Designing a Minibinder Against TrmD

The surface this binder covers combines an extended loop, where backbone groups are available for hydrogen bonding, with helices that mix hydrophobic, aromatic and charged side chains. It belongs to the bacterial tRNA (guanine-N(1)-)-methyltransferase TrmD. Nothing here is measured: both the structures and the outcomes come from computational prediction.

Target sequence: MDNLYIALVHYPVVNKKNKTIGSALTTIDMHDIARASMTFGVKRVYVITPFQDQADLAHEVIRHWTQGAGSRLNPSRKQALELIRVADTFEAAVQQIQAEHNRPVVTIATSARMNQKTISPHALKQKQRSDTPCLLIFGTAWGLADELINQCDMQLDPITGPGDYNHLSVRSAASIYLDRLMNG

Starting binder, 68 residues: VSREERRELVRQLEKFEESAREALEKVRKFERDDNNDERDLLSIIYSIERAIHFLTSVEELLEYIRRE

Computed backbone of the complex, before any changes:
Amino acid sequence: MDNLYIALVHYPVVNKKNKTIGSALTTIDMHDIARASMTFGVKRVYVITPFQDQADLAHEVIRHWTQGAGSRLNPSRKQALELIRVADTFEAAVQQIQAEHNRPVVTIATSARMNQKTISPHALKQKQRSDTPCLLIFGTAWGLADELINQCDMQLDPITGPGDYNHLSVRSAASIYLDRLMNG
Amino acid sequence: VSREERRELVRQLEKFEESAREALEKVRKFERDDNNDERDLLSIIYSIERAIHFLTSVEELLEYIRRE
């Protein structure tokens, strides 16, 4: 998959009562997802938030590590954080990718919940041409809002273990899916 | 340790201190205020995450200096 993109969605997501909310950006998510994305050859990571203070924080982190003191200390971290773009909405990120390729992007939701028929990472990789632009979409908080999942072209199988514990951090989920898609 | 590295360490710690103080002020207001909402919580988290950002910068600068 030569044109894989990631969206980290902070709105619309749900709380534990299934109410649509916006979630807070964390700097550890930015660092870890950027580093995993650089490792696995992701083209770009979109941080999705409509809230100005959240966007300002994301830009402050990016500037420090790509242009500021952090860039001189850690050139490899600079490379990873250069993958991050901030977008106001999920739709804005989709439109940017589609404009770049002059074709539809394939949107692929992730969720611990089974909202629709899912596909394995192996089957997804076999179904798509290597040059097809694909957007892999992660929710923070208690996950993507159901209406966003239902708009996506497909959903990946949830990551499961041998028991009932199903609470991977988004950073861990992203790394696992990326490894299964790129190396599996 | 270069003079510039020592100056940068001071600057990053000062930014951390300022950001941590701002976070504490917001938490104190949140504790006193009977009418809090989700935006107040997001504002607190924003300040805490900024403080974490500057502290991370300090930790990585110290590790860089130590390895040289």
């Amino acid at each position: 998959m030569d044109n894989l993109y990631i969206a980290l969605v902070h709105y619309p997501v749900v709380n534990k009562k299934n109410k649509t909310i916006g979630s807070a950006l964390t700097t550890i998510d930015m660092h870890d997802i950027a580093r995993a994305s650089m490792t696995f050859g992701v083209k770009r990571v979109y941080v999705i938030t409509p809230f100005q203070d959240q966007a300002d924080l994301a830009h402050e982190v990016i500037r420090h590590w790509t242009q500021g003191a952090g860039s001189r200390l850690n050139p490899s971290r600079k490379q990873a954080l250069e993958l991050i773009r901030v977008a106001d909405t999920f739709e804005a990120a989709v439109q940017q990718i589609q404009a770049e390729h002059n074709r539809p992007v394939v949107t692929i939701a992730t969720s611990a919940r089974m909202n629709q028929k899912t596909i394995s990472p192996h089957a997804l990789k076999q179904k798509q041409r290597s040059d097809t632009p694909c957007l892999l979409i992660f929710g923070t908080a208690w996950g993507l809002a159901d209406e966003l999942i239902n708009q996506c072209d497909m959903q990946l199988d949830p990551i499961t273990g041998p028991g009932d514990y199903n609470h991977l951090s988004v950073r861990s989920a992203a790394s696992i899916y990326l490894d299964r898609l790129m190396n599996g | 340790v270069s003079r510039e590295e020592r100056r940068e360490l001071v600057r990053q710690l000062e930014k951390f201190e300022e950001s941590a103080r701002e976070a504490l002020e917001k938490v104190r207001k949140f504790e006193r205020d009977d009418n809090n909402d989700e935006r107040d919580l997001l504002s607190i988290i924003y300040s805490i995450e900024r403080a974490i950002h500057f502290l991370t910068s300090v930790e990585e600068l110290l590790e860089y200096i130590r390895r040289e």

The binder's second helix runs from the target's G22 to T26 loop, past target L57 and H64, to target L73. Each candidate adds one mutation to the best design so far and is compared with that design.

1. What happens with E49→N, which puts a shorter, neutral amide in the middle of the second helix? Result: Predicted binding is improved, and the mutation is kept. The glutamate rests against target T26 and L57 and hydrogen-bonds to target T27, including its backbone. The asparagine bonds instead to the backbone of target L25. A neutral group may be less costly than a charge to tuck against this loop.

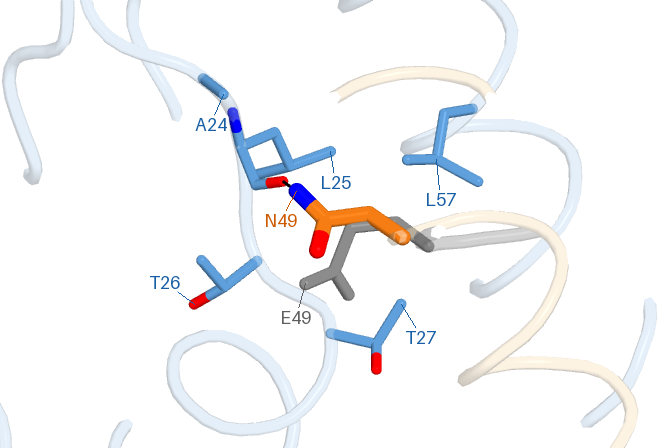
E49→N, with the old side chain in gray, the new one in orange, and target A24, L25, T26, T27 and L57 in blue. These views use one predicted model apiece and draw its polar contacts as dashes; some don't hold up in repeat predictions, and the text doesn't count them.

2. One turn along, how does H53→F, a nonpolar ring for a polar one, fare? Result: The mutation is predicted to be neutral, so H53 stays. Both rings lie against target V61 and H64, and phenylalanine also reaches target T27. Meanwhile binder S57 loses its hydrogen bond and packing with target H64, so gain and loss may cancel.

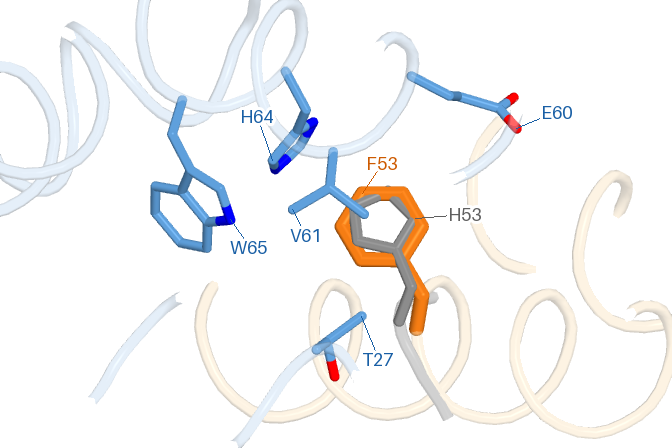
H53→F beside target T27, E60, V61, H64 and W65.

3. What does N49→D do, keeping the shape but adding a negative charge? Result: It is strongly disfavored by the calculation and is dropped. Asparagine bonds to the backbone of target L25, whereas the aspartate candidate cannot be placed reliably, leaving no contacts to compare. Plausibly, aspartate lacks both the amide's hydrogen-bond donor and the reach that lets glutamate find partners at target T27.

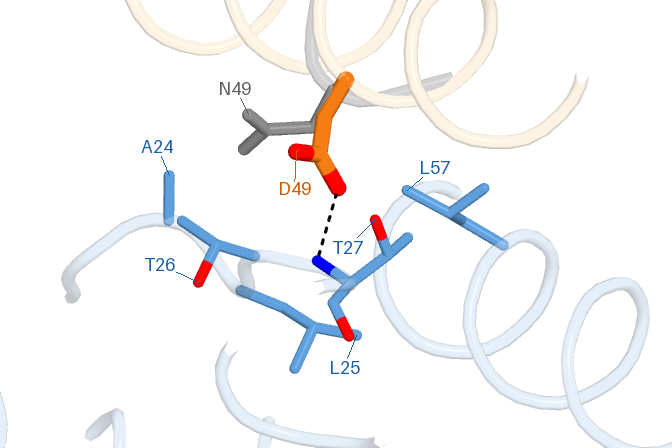
N49→D with target A24 to T27 and L57.

4. Does shortening an acid early in the first helix, E4→D, make a difference? Result: Predicted binding is unchanged, and E4 remains. Neither side chain holds a lasting contact with the target, and the charge is the same.

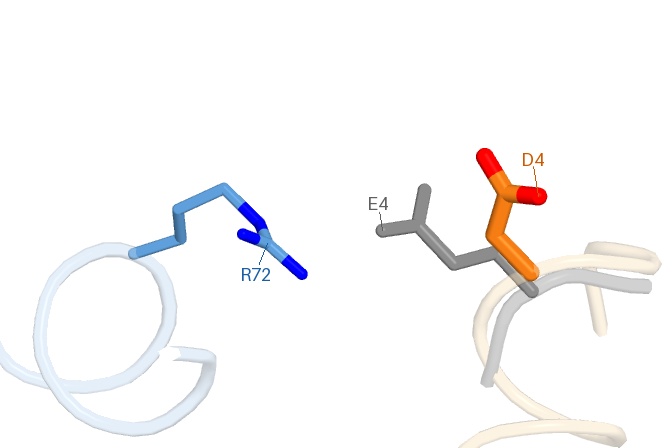
E4→D with target R72.

5. What about E8→S, a small hydroxyl in place of a long acid on the same helix? Result: The calculation shows no clear preference, so E8 stays. Glutamate leans on target A69, while serine only grazes it, which suggests that this contact contributes little.

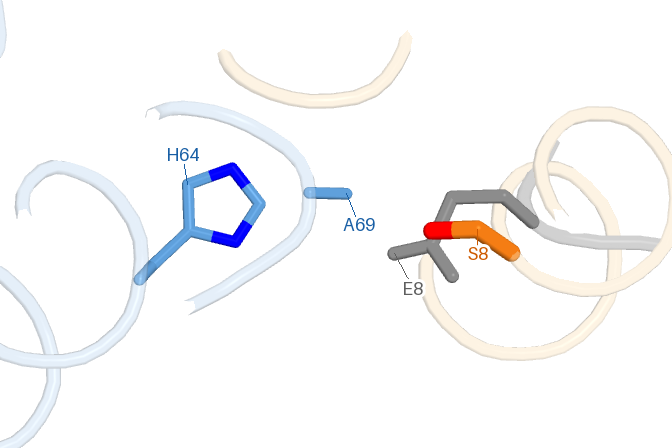
E8→S near target H64 and A69.

6. How does a charge reversal near the start of the second helix, E38→K, play out? Result: The modelled interface deteriorates sharply, and the mutation is rejected. Glutamate sits against target I21, while lysine finds no stable partner. That loss alone seems small for such an effect. Several lysines precede I21 in the target sequence, so repulsion is possible, though the contacts do not establish it.

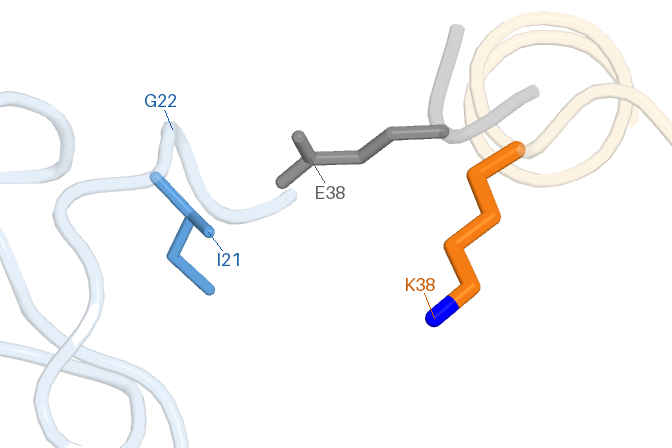
E38→K beside target I21 and G22.

7. What follows from S57→P, in the later part of the second helix? Result: Predicted binding is reduced, and S57 is retained. Serine touches target H64 and hydrogen-bonds to it; proline touches target H64 and W65 but makes no such bond. Binder H53 gains a contact with target E60. The missing hydroxyl, proline's tendency to distort helices, or both may outweigh the added packing.

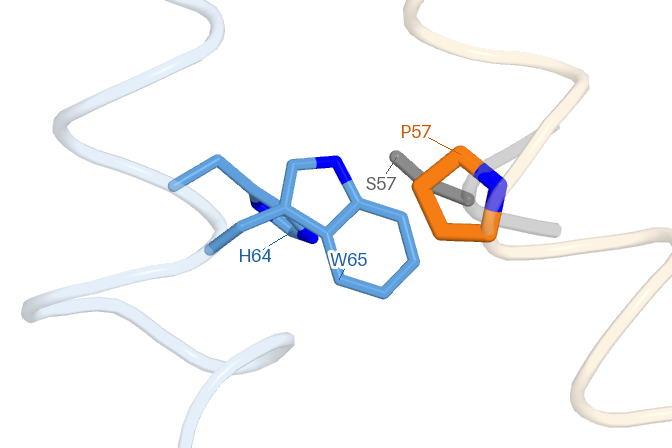
S57→P with target H64 and W65.

8. And if a branched hydrophobe in the second helix becomes a polar amide, I45→Q? Result: The mutation is predicted to be highly beneficial and is carried forward alongside N49. Both side chains rest on target A24, and binder H53 now also meets target T27. These contacts do not fully explain so large a gain. Glutamine may better suit the loop's polar backbone, or let the helix settle differently.

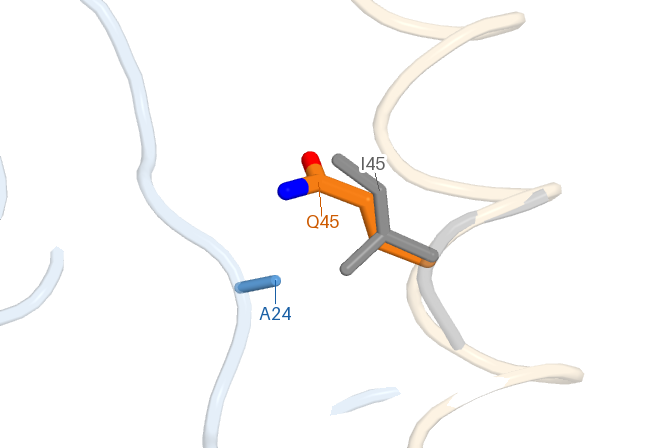
I45→Q beside target A24.

9. What does the added flexibility of D34→G do in the binder's connecting loop? Result: The predicted effect is neutral, and D34 stays. Neither residue engages the target consistently, so there is no direct interaction to gain or lose.

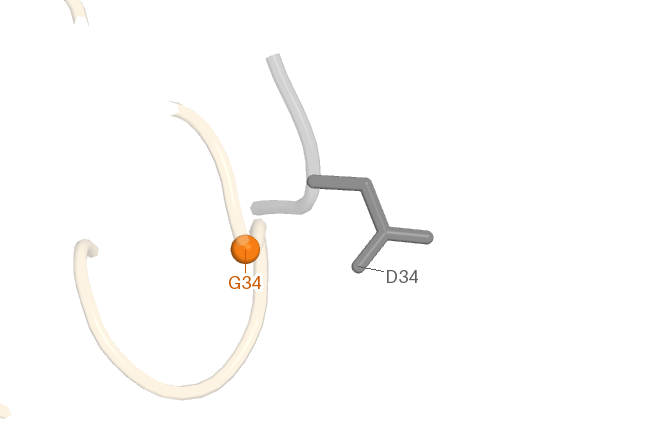
D34→G, with no target residue near enough to draw.

10. How does an aromatic ring on the first helix, R11→Y, affect things? Result: Predicted binding holds level, and the mutation is not adopted. Tyrosine, like arginine, has no regular partner on the target. A salt bridge appears between binder E4 and target R72, without evident benefit.

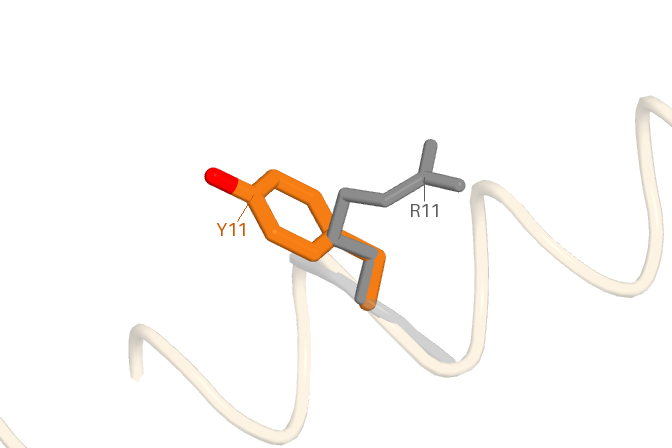
R11→Y, with no target residue within drawing range.

11. Does it matter if an acid early in the second helix grows by one carbon, D40→E? Result: The modelled interface is about as good as before, so D40 remains. Even with the extra reach, this position forms no persistent contact with the target.

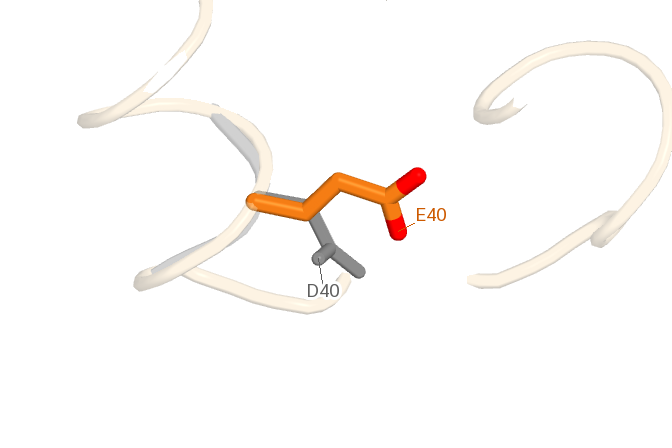
D40→E, with no target residue close enough to show.

12. What comes of R50→E, a charge reversal midway along the second helix? Result: It is predicted to impair binding severely, and R50 is kept. Both side chains lie against target L57, but only arginine forms a salt bridge with target E60. Binder H53 now touches and hydrogen-bonds to that target glutamate, apparently too little to offset replacing an attractive charge pair with two acids.

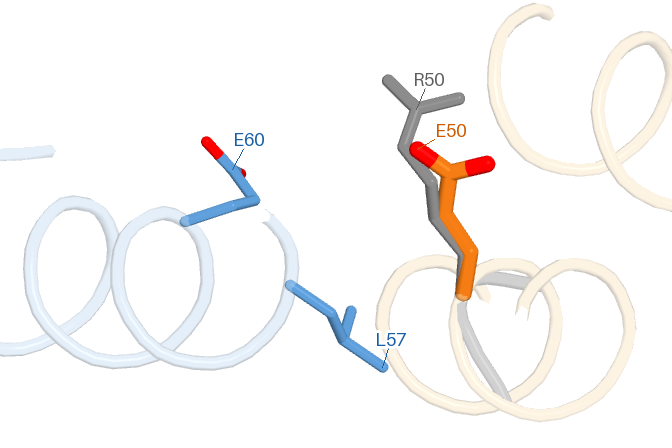
R50→E with target L57 and E60.

13. Farther along that helix, what is the effect of introducing an acid with T56→D? Result: Predicted binding is unchanged, and T56 stays. Threonine has no settled contact, whereas aspartate hydrogen-bonds to target T27. Bonds also form from the binder's L42 backbone to target Q54 and from binder E60 to target N74. However, binder N49 and H53 lose their packing against target T26 and T27, respectively, which may offset the new bonds.

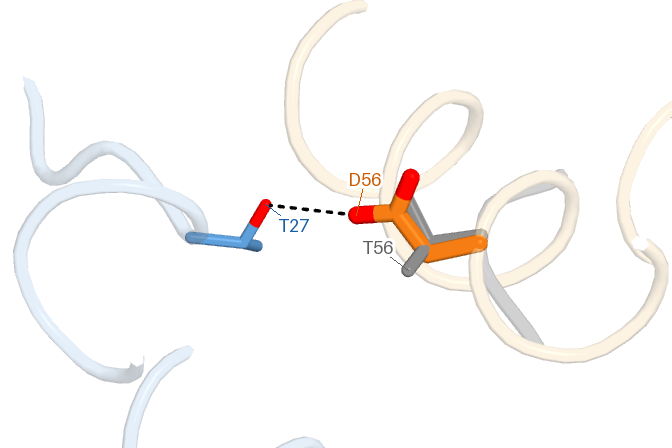
T56→D beside target T27.

14. Back on the first helix, how does the shorter amide of Q12→N compare? Result: The calculation neither favors nor disfavors it, so Q12 remains. Either amide merely brushes target H64. The salt bridge from binder E4 to target R72 appears here too, again with no clear advantage.

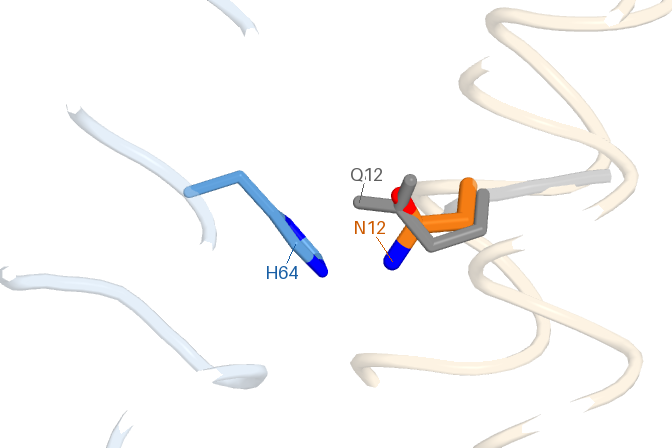
Q12→N near target H64.

15. What if a side chain in the second helix keeps its size but moves its branch, I52→L? Result: This is predicted to be neutral and is not taken forward. Both isomers only skim target T27. Binder H53 loses its contact with that threonine, which suggests that this contact alone does not account for the gain from I45→Q.

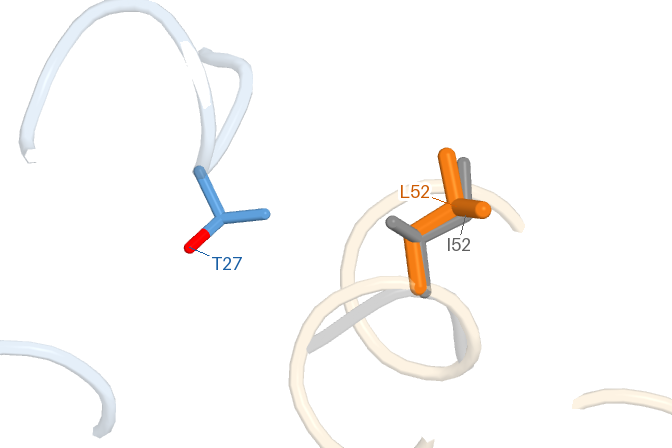
I52→L with target T27.

16. How is L61→E received, an acid for a hydrophobe late in the second helix? Result: Predicted binding stays about the same, and L61 is retained. Glutamate preserves the packing against target L73 and adds a hydrogen bond to target H64. Binder Q12 also touches and bonds to that histidine, while binder S57 loses its bond to it. The histidine seems able to exchange partners at little cost.

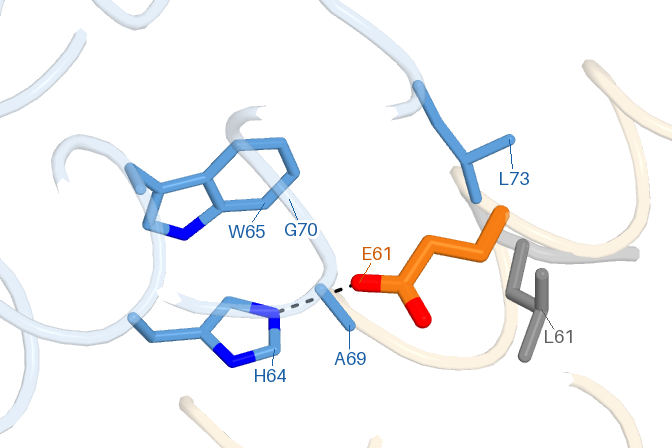
L61→E among target H64, W65, A69, G70 and L73.

17. What happens when N49→G removes a side chain altogether? Result: The mutation is predicted to be deleterious and is discarded. In the best design so far, asparagine bonds to the target L25 backbone and nestles against target T26; glycine makes only glancing contact with target T27 and L57. Binder L42 also loses target S23, and binder H53 loses target T27, hinting that asparagine helps seat its neighbors.

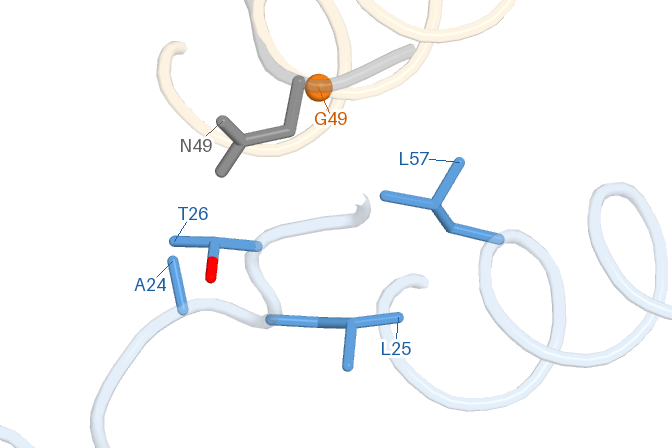
N49→G with target A24, L25, T26 and L57.

18. How does a hydrophobe of roughly asparagine's size, N49→L, behave there? Result: Predicted binding is greatly reduced, and N49 stays. Leucine gives up the backbone hydrogen bond and only brushes target A24 to T27 and L57. Binder L42 and H53 lose the same contacts as with glycine. Nonpolar bulk may shield the loop's polar groups from water without offering them a partner.

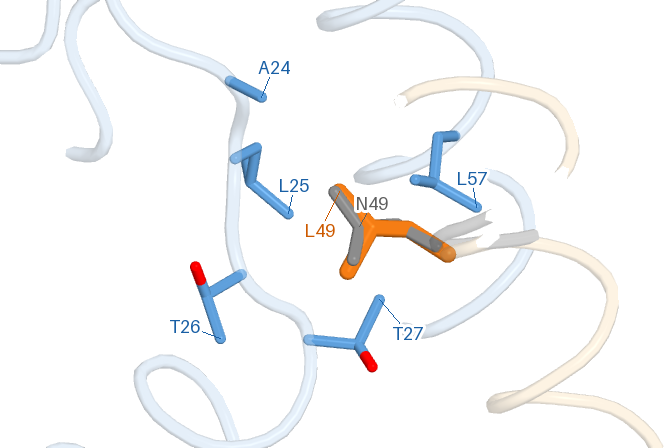
N49→L beside target A24 to T27 and L57.

The best design overall is candidate 8, carrying E49→N + I45→Q, and its predicted binding is greatly improved over the start, with a confidently modelled interface.

Final sequence: VSREERRELVRQLEKFEESAREALEKVRKFERDDNNDERDLLSIQYSINRAIHFLTSVEELLEYIRRE

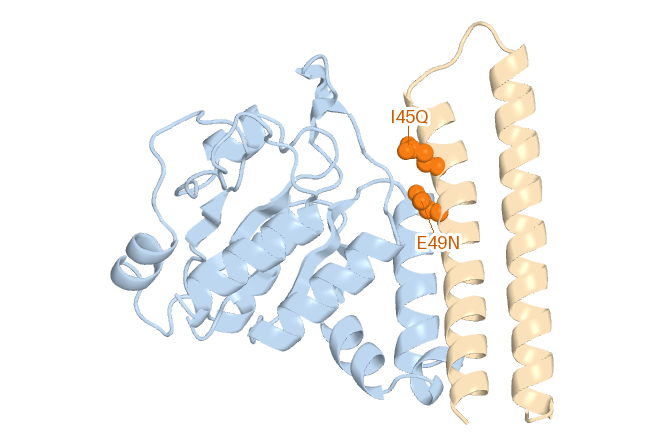
The whole final complex, with the target in pale blue, the binder in pale orange, and the side chains from E49→N + I45→Q as orange spheres.

So what does this target want from a binder? The predictions favor a helix that presents neutral amides to the target loop: Q45 against target A24, and N49 bonded to the backbone of target L25. At binder position 49, asparagine is preferred to glutamate and glycine, and strongly preferred to aspartate and leucine. The calculation also favors keeping acidic E38 near target I21, basic R50 paired with target E60, and a helix-compatible hydrogen-bonding residue such as S57 beside target H64.

Around these, the modelled interface uses larger side chains for packing: binder L42 on target A24 and F51, binder Y46 on target L57, a ring at binder position 53 on target V61 and H64, and binder L61 and Y64 on target L73. Binder E60 adds a salt bridge to target R77. Of these supporting positions, only 53 and 61 are varied, tolerating phenylalanine and glutamate respectively.

The predictions argue against reversing the charge at binder position 38 or 50 and against proline at 57. The mutations tried on the first helix and connecting loop offer no clear gain, and extra hydrogen bonds or salt bridges do not by themselves ensure better predicted binding.